# Designing an antibody Fv against the toxin component of a Ruminococcus albus toxin-antitoxin system

Target sequence: MDTLNFEWDEHKNEINKKKHGLSFETATEVFYDELAILFDDPDHSDDEERFLIIGTLKSSKICIVSHCYRDNDNVIRLISARMATKSEIRYYQEGV

Starting heavy (HC) and light (LC) chains, each numbered sequentially: VH: QVQLQESGPGLVAPSQSLSITCTVSGFSLSFYGVNWVRQPPGKGLEWLGMITLFGTTYYNSALKSRLSISKDNSKSQVFLKMNSLHTDDTARYYCARDEPFGFLYWGQGTTVTVSS VL: DIVLTQSPASLSASVGETVTITCRASGNIDNDLAWYQQKQGKSPQLLVYYASSLADGVPSRFSGSGSGTQYSLKINSLQPDDFGSYYCQHYGDPPTFGGGTKLEIK

Backbone model:
Amino acid sequence: MDTLNFEWDEHKNEINKKKHGLSFETATEVFYDELAILFDDPDHSDDEERFLIIGTLKSSKICIVSHCYRDNDNVIRLISARMATKSEIRYYQEGV
Amino acid sequence: QVQLQESGPGLVAPSQSLSITCTVSGFSLSFYGVNWVRQPPGKGLEWLGMITLFGTTYYNSALKSRLSISKDNSKSQVFLKMNSLHTDDTARYYCARDEPFGFLYWGQGTTVTVSS
Amino acid sequence: DIVLTQSPASLSASVGETVTITCRASGNIDNDLAWYQQKQGKSPQLLVYYASSLADGVPSRFSGSGSGTQYSLKINSLQPDDFGSYYCQHYGDPPTFGGGTKLEIK
């Protein structure tokens, strides 16, 4: 827990930048938000459990990151990331 | 190829309940919320409510007592239920994907007529 | 809740003219404003978001402007395909729509 390790498919990172204007490099910042909300994603967990996290970037903007864990939960694998909608910001603010 | 498609009953009697299904494809309901909007004939757009990816619902305060929104992520379906229908509820009903900047993707809408 | 007052409610203009539609908010909305075009019998289509950003594929003859409580959509050099209804939307919490403007081409 003192150090977080991240990985991703670089091709998916390029798609995510084009589609959402947000790099996975920047999206990793949400995992350092102590007030972030973690959510299970059972609909996308066929062979591997997926999770969603909503939290703040260094810019103070709020984003949502789809991810899973690898290497005995020692590595966080980013799957997709986008900026939060207004209703999702409300959800985050009401939970904080 | 994000798509949304509404399916509803067409004609419903007053005082009954309306149920409309929004079926989505090209995206996951575990990663995006969905809004409901209606438009009476010849009139403007009215936001009804929405369900977030988290399953939290928000409603138009004027209609809140009559509305219920739910979803089934595994079926890629969002459900709108409206109770105690009046003839004023006659409208075209749309679902639209929630976005950081408004509504980019809309269904074609389904017309519901509330008449005796 | 933010109330949007859209004007005019209807207008007629000729092909090639420039028109402006306005949208006034009951309170500051910090450019969280979208514009939609709706052709008869069709779903609304996003034209502008963040008050002035054009959605993909929207011709540059459309432009949005404004800030605070006052917003406008301008259509330069009207084309026959531009007739229909136009709506502004505050996409905050809750989302609200203006009353619409019906644009008829003479």
């Amino acid at each position: 827990m003192d150090t977080l390790n991240f990985e991703w498919d670089e091709h998916k990172n390029e798609i995510n930048k084009k589609k959402h204007g947000l790099s996975f490099e920047t999206a990793t910042e949400v995992f350092y938000d102590e007030l972030a909300i973690l959510f299970d994603d059972p609909d996308h967990s066929d062979d591997e459990e997926r999770f969603l996290i909503i939290g703040t970037l260094k810019s103070s903007k709020i984003c949502i990151v789809s991810h899973c864990y690898r290497d005995n939960d020692n590595v966080i694998r980013l799957i997709s990331a986008r900026m939060a909608t207004k209703s999702e910001i409300r959800y985050y603010q009401e939970g904080v | 190829q994000v798509q949304l498609q509404e399916s509803g009953p067409g004609l419903v009697a007053p005082s009954q309940s309306l149920s409309i299904t929004c079926t989505v494809s090209g995206f996951s309901l575990s990663f995006y919320g969905v809004n409901w909007v209606r438009q009476p004939p010849g009139k403007g757009l009215e936001w009804l409510g929405m369900i977030t990816l988290f399953g939290t619902t928000y409603y138009n305060s004027a209609l809140k007592s009559r509305l219920s929104i739910s979803k089934d992520n595994s079926k890629s379906q969002v459900f709108l239920k409206m109770n105690s229908l009046h003839t004023d509820d006659t409208a075209r009903y749309y679902c639209a994907r929630d976005e950081p900047f408004g509504f980019l993707y809309w269904g074609q809408g389904t017309t519901v007529t509330v008449s005796s | 809740d933010i109330v949007l007052t859209q004007s005019p409610a209807s207008l007629s203009a000729s092909v090639g003219e420039t028109v402006t539609i306005t949208c006034r908010a009951s309170g500051n909305i910090d450019n969280d404003l979208a514009w939609y075009q709706q052709k008869q019998g069709k779903s609304p289509q996003l034209l502008v978001y963040y008050a002035s950003s054009l959605a993909d594929g929207v011709p540059s003859r459309f432009s949005g402007s404004g800030s605070g409580t006052q917003y406008s959509l301008k259509i330069n050099s009207l084309q026959p395909d531009d007739f229909g209804s136009y709506y502004c939307q505050h996409y905050g919490d809750p989302p609200t729509f203006g009353g619409g403007t019906k644009l008829e081409i003479k």

All structures and binding effects described here come from computational prediction, not laboratory measurement.

## HC proline 100 to phenylalanine

Relative to the parent, which is the best design so far, this swap sharply lowers predicted binding and is dropped. HC Pro100, in CDR-H3, rests against target loop residues Ala84 and Thr85 and neighbouring Met83. Phenylalanine loses the Ala84 contact, suggesting that a bulky ring fits less closely or that proline's rigidity matters.

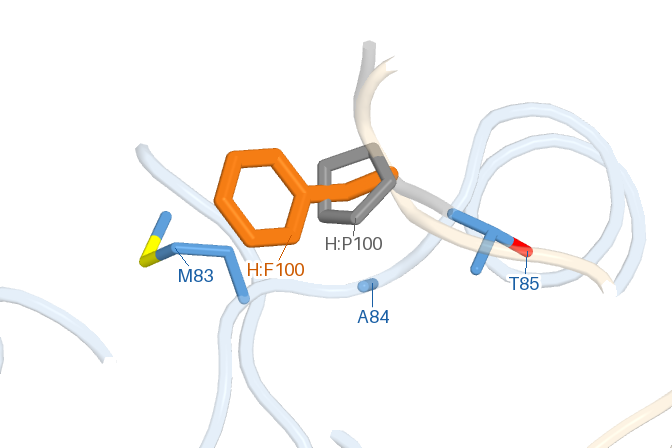
HC proline 100 (gray) to phenylalanine (orange), with target Met83, Ala84 and Thr85 (blue). These views use one predicted model apiece and draw its polar contacts as dashes; a bond that most other predictions lack is treated as absent in the text.

## HC tyrosine 32 to isoleucine

If this swap is made, the parent is expected to remain the better binder, so tyrosine stays. In CDR-H1, HC Tyr32 lies against target Arg82, whereas isoleucine only grazes it. A flat aromatic ring probably suits arginine better than a short, branched chain does.

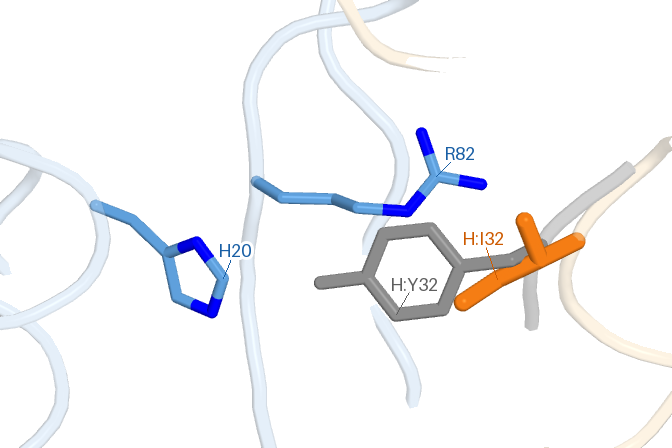
HC tyrosine 32 to isoleucine, with target His20 and Arg82.

## HC phenylalanine 54 to tyrosine

Modelling this mutant suggests far poorer binding, and it is discarded. HC Phe54, in CDR-H2, nestles among target Phe39, Ile54, Glu88 and Tyr91. The mutant cannot be placed reliably on the target, so its contacts are unknown. The added hydroxyl may be hard to accommodate in this largely hydrophobic site.

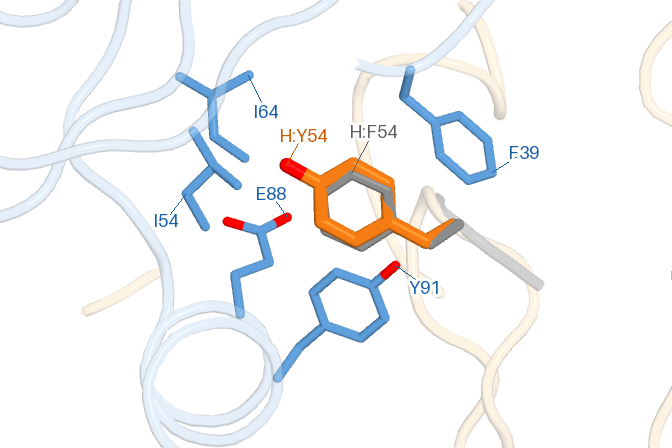
HC phenylalanine 54 to tyrosine, overlaid on the parent's pose, with target Phe39, Ile54, Glu88 and Tyr91.

## HC proline 100 to threonine

Carrying this swap, the Fv is predicted to bind more weakly than the parent, which is retained. Like phenylalanine, threonine touches target Met83 and Thr85 but misses Ala84. Since a small replacement also suffers, though less, bulk cannot be the whole explanation. Proline may hold CDR-H3 in a shape that follows the target.

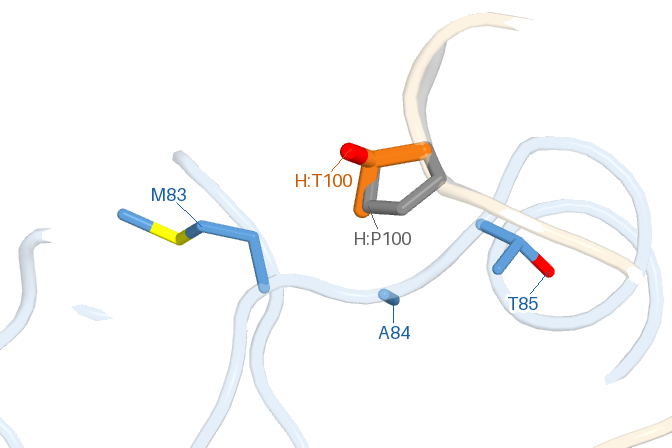
HC proline 100 to threonine, with target Met83, Ala84 and Thr85.

## HC phenylalanine 54 to glycine

This swap makes the modelled Fv bind far worse and is not kept. No dependable bound structure emerges. Glycine has no side chain to fill the space between target Phe39, Ile54 and Tyr91, so the likely cost is lost hydrophobic packing, perhaps compounded by a looser loop.

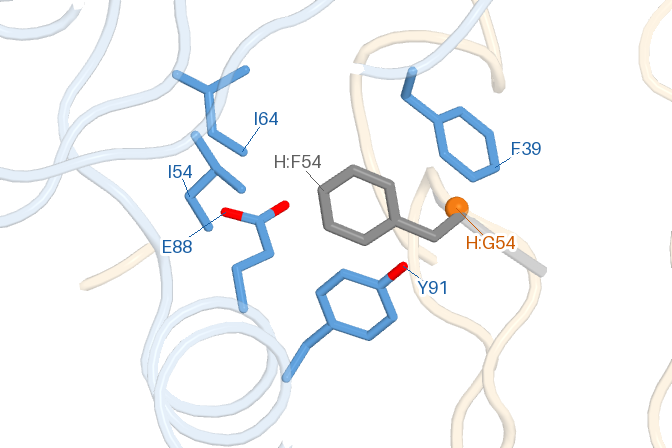
HC phenylalanine 54 to glycine, overlaid on the parent's pose, with target Phe39, Ile54 and Tyr91.

## HC phenylalanine 31 to threonine

Relative to the parent, predicted binding is about unchanged, and phenylalanine stays. HC Phe31, in CDR-H1, covers target strand residues Leu52, Ile64, Ser66, Ser80 and Arg82. Threonine gives up that packing and retains only a backbone hydrogen bond with Arg82, while HC Leu53 loses touch with target Ile64. The contacts do not explain why this costs so little.

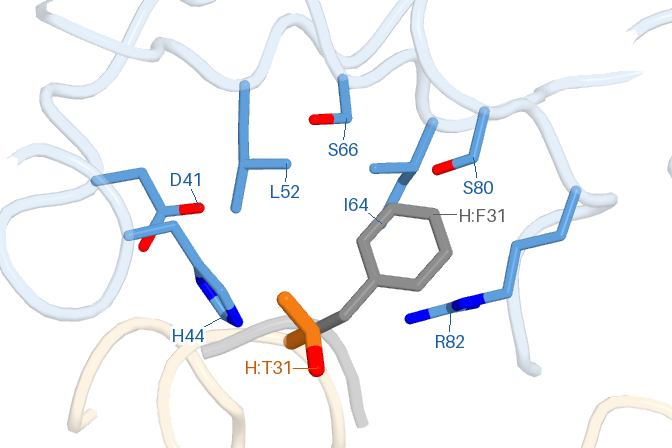
HC phenylalanine 31 to threonine, with target Leu52, Ile64, Ser66, Ser80 and Arg82.

## HC phenylalanine 31 to leucine, tyrosine 32 to asparagine and tyrosine 58 to phenylalanine

With these swaps, the mutant is expected to bind less well than the parent and is set aside. HC Leu31 keeps the backbone hydrogen bond but packs only against target Leu52. HC Asn32 forms no lasting contact, while HC Phe58, in CDR-H2, preserves tyrosine's contacts with target Ser87 and Arg90. Losing the ring beside target Arg82 echoes the isoleucine mutant, but the blame cannot be assigned to one swap.

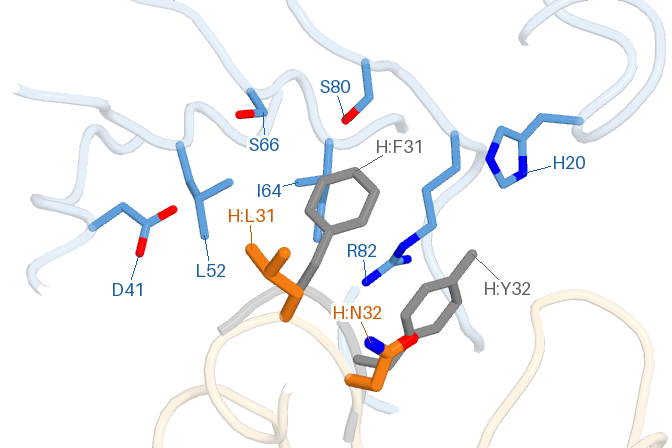
HC phenylalanine 31 to leucine and tyrosine 32 to asparagine, with target Leu52, Ile64 and Arg82.

## LC aspartate 32 to alanine

The prediction for this swap is much poorer binding, so the parent stands. LC Asp32, in CDR-L1, forms a salt bridge with Lys86 on a target helix. Alanine cannot supply the negative charge, and the mutant's position on the target becomes uncertain. The charge pair probably helps anchor the light chain.

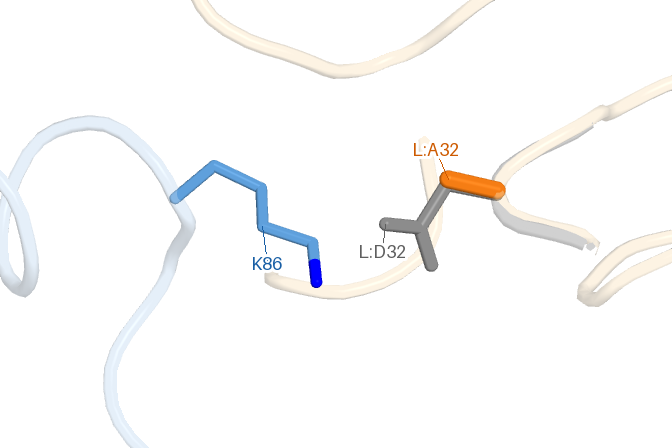
LC aspartate 32 to alanine, overlaid on the parent's pose, with target Lys86.

## HC phenylalanine 54 to leucine

Carrying leucine here, the Fv is a weaker predicted binder, and the swap is dropped. Leucine still reaches target Phe39 and Tyr91 but loses Ile54 and Glu88. The penalty is milder than with glycine or tyrosine, consistent with a site that favors a large hydrophobic group without a polar tip.

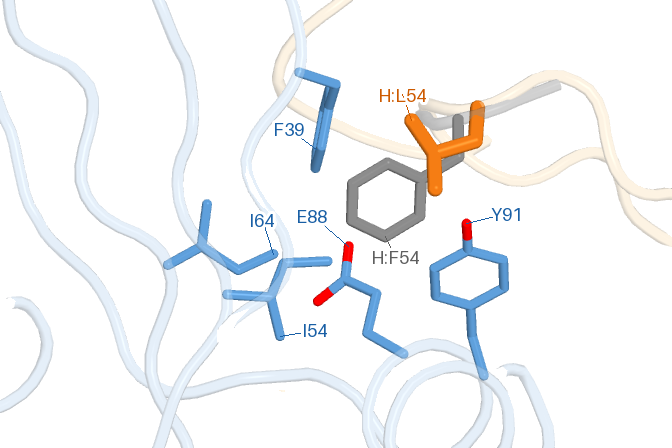
HC phenylalanine 54 to leucine, with target Phe39, Ile54, Glu88 and Tyr91.

## HC serine 28 to threonine and aspartate 98 to glutamine

These swaps make computed binding far worse, and neither is kept. HC Ser28, in CDR-H1, has no stable target contact. HC Asp98, in CDR-H3, hydrogen-bonds to target Thr85 and Ser87, despite lying near the similarly charged Glu88. Glutamine removes that charge but is longer and may disrupt the bonds. This remains conjecture, since two residues change and the mutant yields no trustworthy complex.

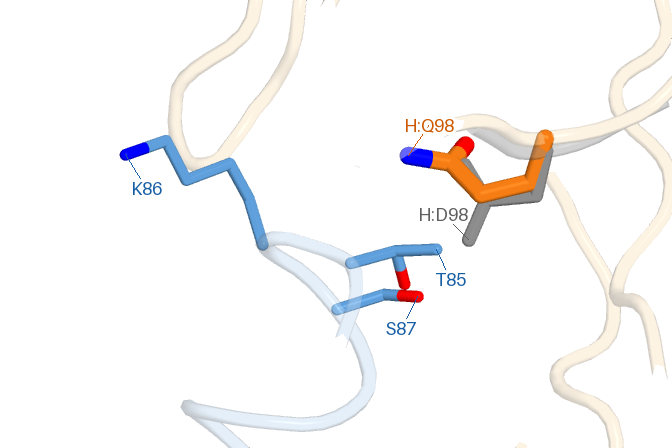
HC aspartate 98 to glutamine, overlaid on the parent's pose, with target Thr85, Lys86 and Ser87.

## HC phenylalanine 31 to tryptophan

Relative to the parent, predicted binding improves, and this mutant becomes the new parent. Tryptophan preserves phenylalanine's packing and the backbone hydrogen bond with target Arg82, while extending to target Val65 and Ala81. Its broader ring apparently covers these strands more fully. Given that threonine was tolerated, the position seems to reward a large ring without requiring one.

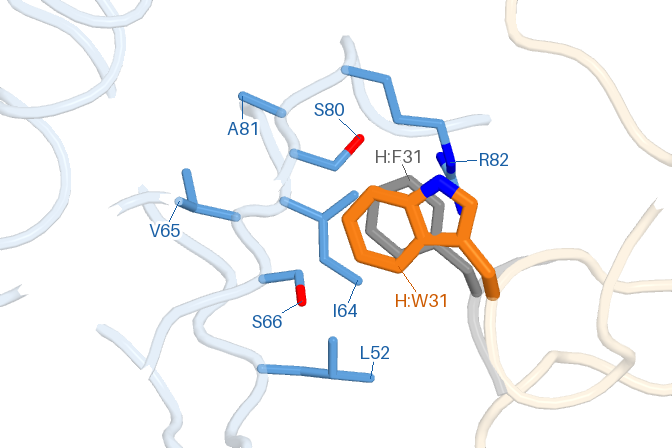
HC phenylalanine 31 to tryptophan, with target Leu52, Ile64, Val65, Ser66, Ser80, Ala81 and Arg82.

## LC aspartate 32 to threonine

If this swap is made, the parent is expected to be much the better binder, so aspartate stays. Threonine forms no salt bridge and scarcely reaches target Lys86. Together with the alanine mutant, this suggests that a small or polar side chain is no substitute for the negative charge.

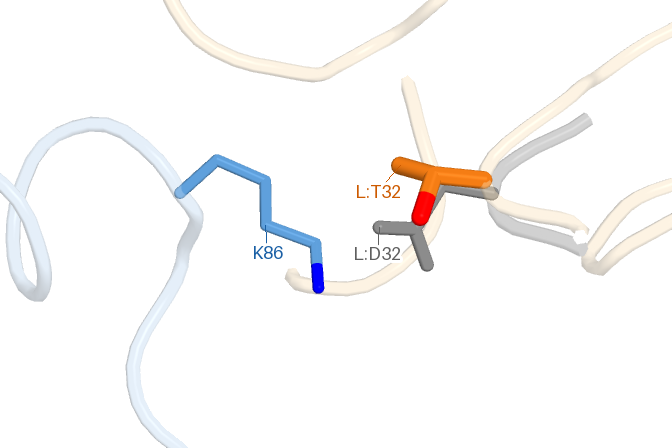
LC aspartate 32 to threonine, with target Lys86.

## HC leucine 53 to proline and LC aspartate 93 to asparagine

Modelling this pair suggests better binding, and both swaps pass into the parent. In CDR-H2, HC Pro53 keeps leucine's contact with target Glu88 but not with Ile64. In CDR-L3, LC Asn93 gives up aspartate's salt bridge to target Arg90, still packs against it, and gains packing and a hydrogen bond to the backbone at target Lys86. Elsewhere, HC Tyr58 and Asp98 lose their contacts with target Ser87, and Asp98 no longer sits close to Glu88.

A stiffer CDR-H2, the new hydrogen bond or reduced repulsion could each contribute, and neither swap is tested alone.

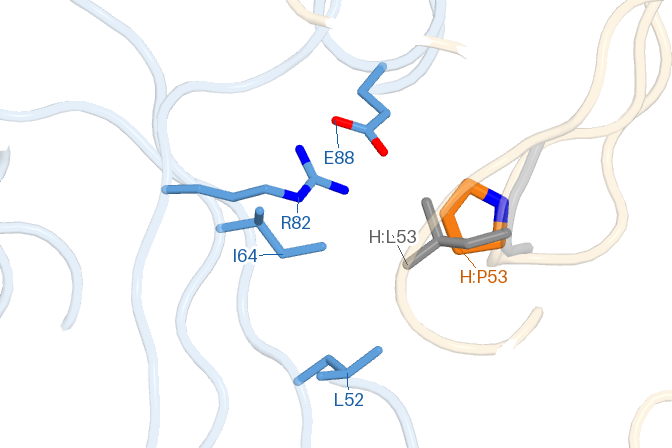
HC leucine 53 to proline, with target Leu52, Ile64, Arg82 and Glu88.

## HC methionine 50 to valine, threonine 52 to valine and phenylalanine 54 to tryptophan

Carrying these swaps, the Fv is predicted to bind more strongly and becomes the parent. HC Val50 maintains methionine's contact with target Ser87. HC Val52 packs against target Ser87 and Glu88, where threonine made no consistent contact. HC Trp54 holds on to target Phe39, Ile64, Glu88 and Tyr91 but loses Ile54, and HC Pro100 slips off target Thr85.

The reshaped CDR-H2 may fit the target helix better, although the credit belongs to the set as a whole.

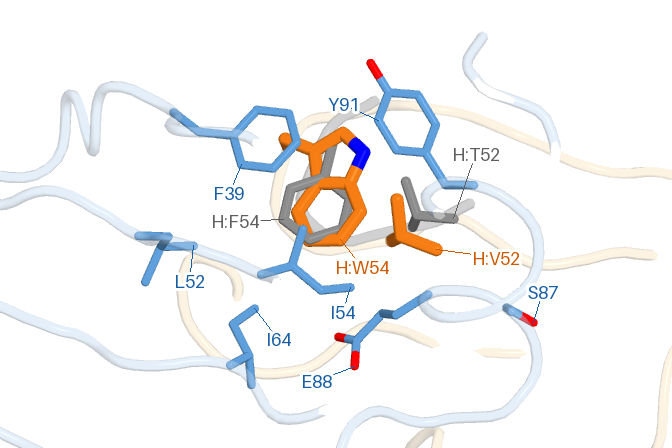
HC phenylalanine 54 to tryptophan and threonine 52 to valine, with target Phe39, Ile64, Ser87, Glu88 and Tyr91.

## HC tyrosine 32 to leucine and aspartate 98 to proline

These swaps make the modelled Fv bind far worse, and both are discarded. No convincing binding arrangement is found. Leucine removes the ring beside target Arg82, and proline lacks the carboxylate with which to hydrogen-bond to target Thr85. Either loss could be responsible, as could a distorted CDR-H3.

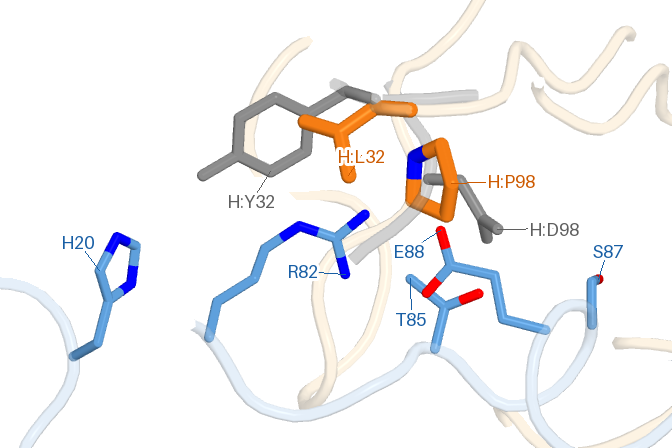
HC aspartate 98 to proline and tyrosine 32 to leucine, overlaid on the parent's pose, with target Arg82, Thr85 and Ser87.

## LC tyrosine 91 to tryptophan

Relative to the parent, predicted binding is essentially the same, so tyrosine stays. Either ring at this CDR-L3 position packs against target Lys86. HC Tyr58 regains target Ser87, while LC Asp32 loses its packing against Lys86 but keeps the salt bridge. The larger ring seems merely to redistribute contacts.

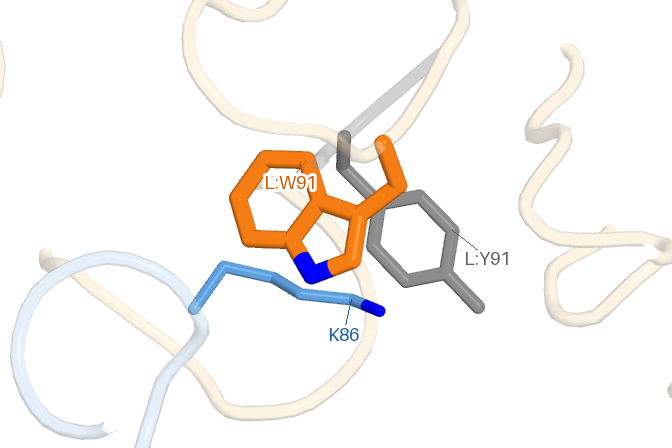
LC tyrosine 91 to tryptophan, with target Lys86.

## LC asparagine 93 to glutamine

With this swap, the mutant is expected roughly to match the parent, which is retained. The longer glutamine trades the hydrogen bond to the target's Lys86 backbone for one to Arg90 and adds packing against Ser87. HC Asp98 also recovers its bond to target Ser87. Either amide appears able to find a partner on this helix.

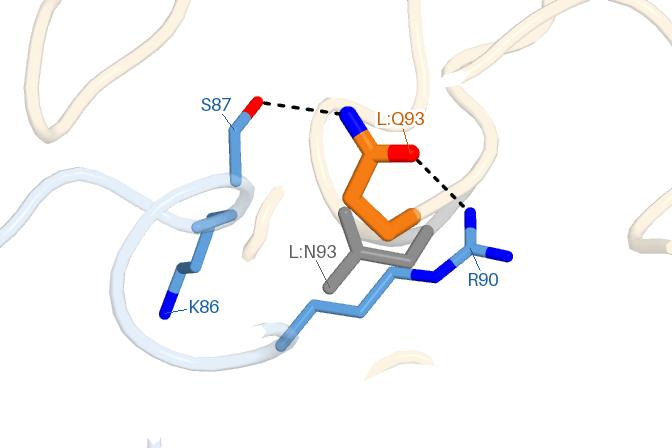
LC asparagine 93 to glutamine, with target Lys86, Ser87 and Arg90.

## What this target wants from a binder

The best design carries HC Trp31, Val50, Val52, Pro53 and Trp54, together with LC Asn93. It has a confidently modelled interface and is predicted to bind far better than the starting Fv.

Final sequence: VH: QVQLQESGPGLVAPSQSLSITCTVSGFSLSWYGVNWVRQPPGKGLEWLGVIVPWGTTYYNSALKSRLSISKDNSKSQVFLKMNSLHTDDTARYYCARDEPFGFLYWGQGTTVTVSS VL: DIVLTQSPASLSASVGETVTITCRASGNIDNDLAWYQQKQGKSPQLLVYYASSLADGVPSRFSGSGSGTQYSLKINSLQPDDFGSYYCQHYGNPPTFGGGTKLEIK

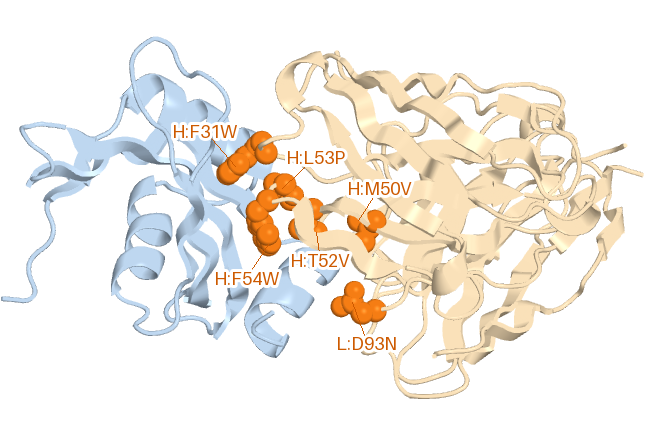
The final complex, with the target in pale blue, the Fv in pale orange and the side chains that differ from the start as orange spheres.

The predictions favor broad aromatic side chains at two sites. Tryptophan at HC 31 covers the target strands around Leu52, Ile64 and Arg82. HC 54 suits phenylalanine, or tryptophan alongside valines at HC 50 and 52, against target Phe39 and Tyr91.

Around the target stretch from Arg82 to Arg90, they favor tyrosine at HC 32 beside Arg82, proline at HC 100 against Met83 and Ala84, and a negative charge at LC 32 opposite Lys86. Aspartate at HC 98 appears worth keeping for its bond to Thr85, though it was only replaced alongside other swaps. There is more freedom at LC 91, where tyrosine or tryptophan serves, and at LC 93, where either neutral amide does, with HC Pro53 present.

The predictions argue against shrinking HC 54 or giving it a hydroxyl, removing the ring at HC 32, replacing HC Pro100 and neutralizing LC Asp32. Salt bridges need to be judged individually: the one to target Lys86 appears central, while the one to target Arg90 is absent from the best design.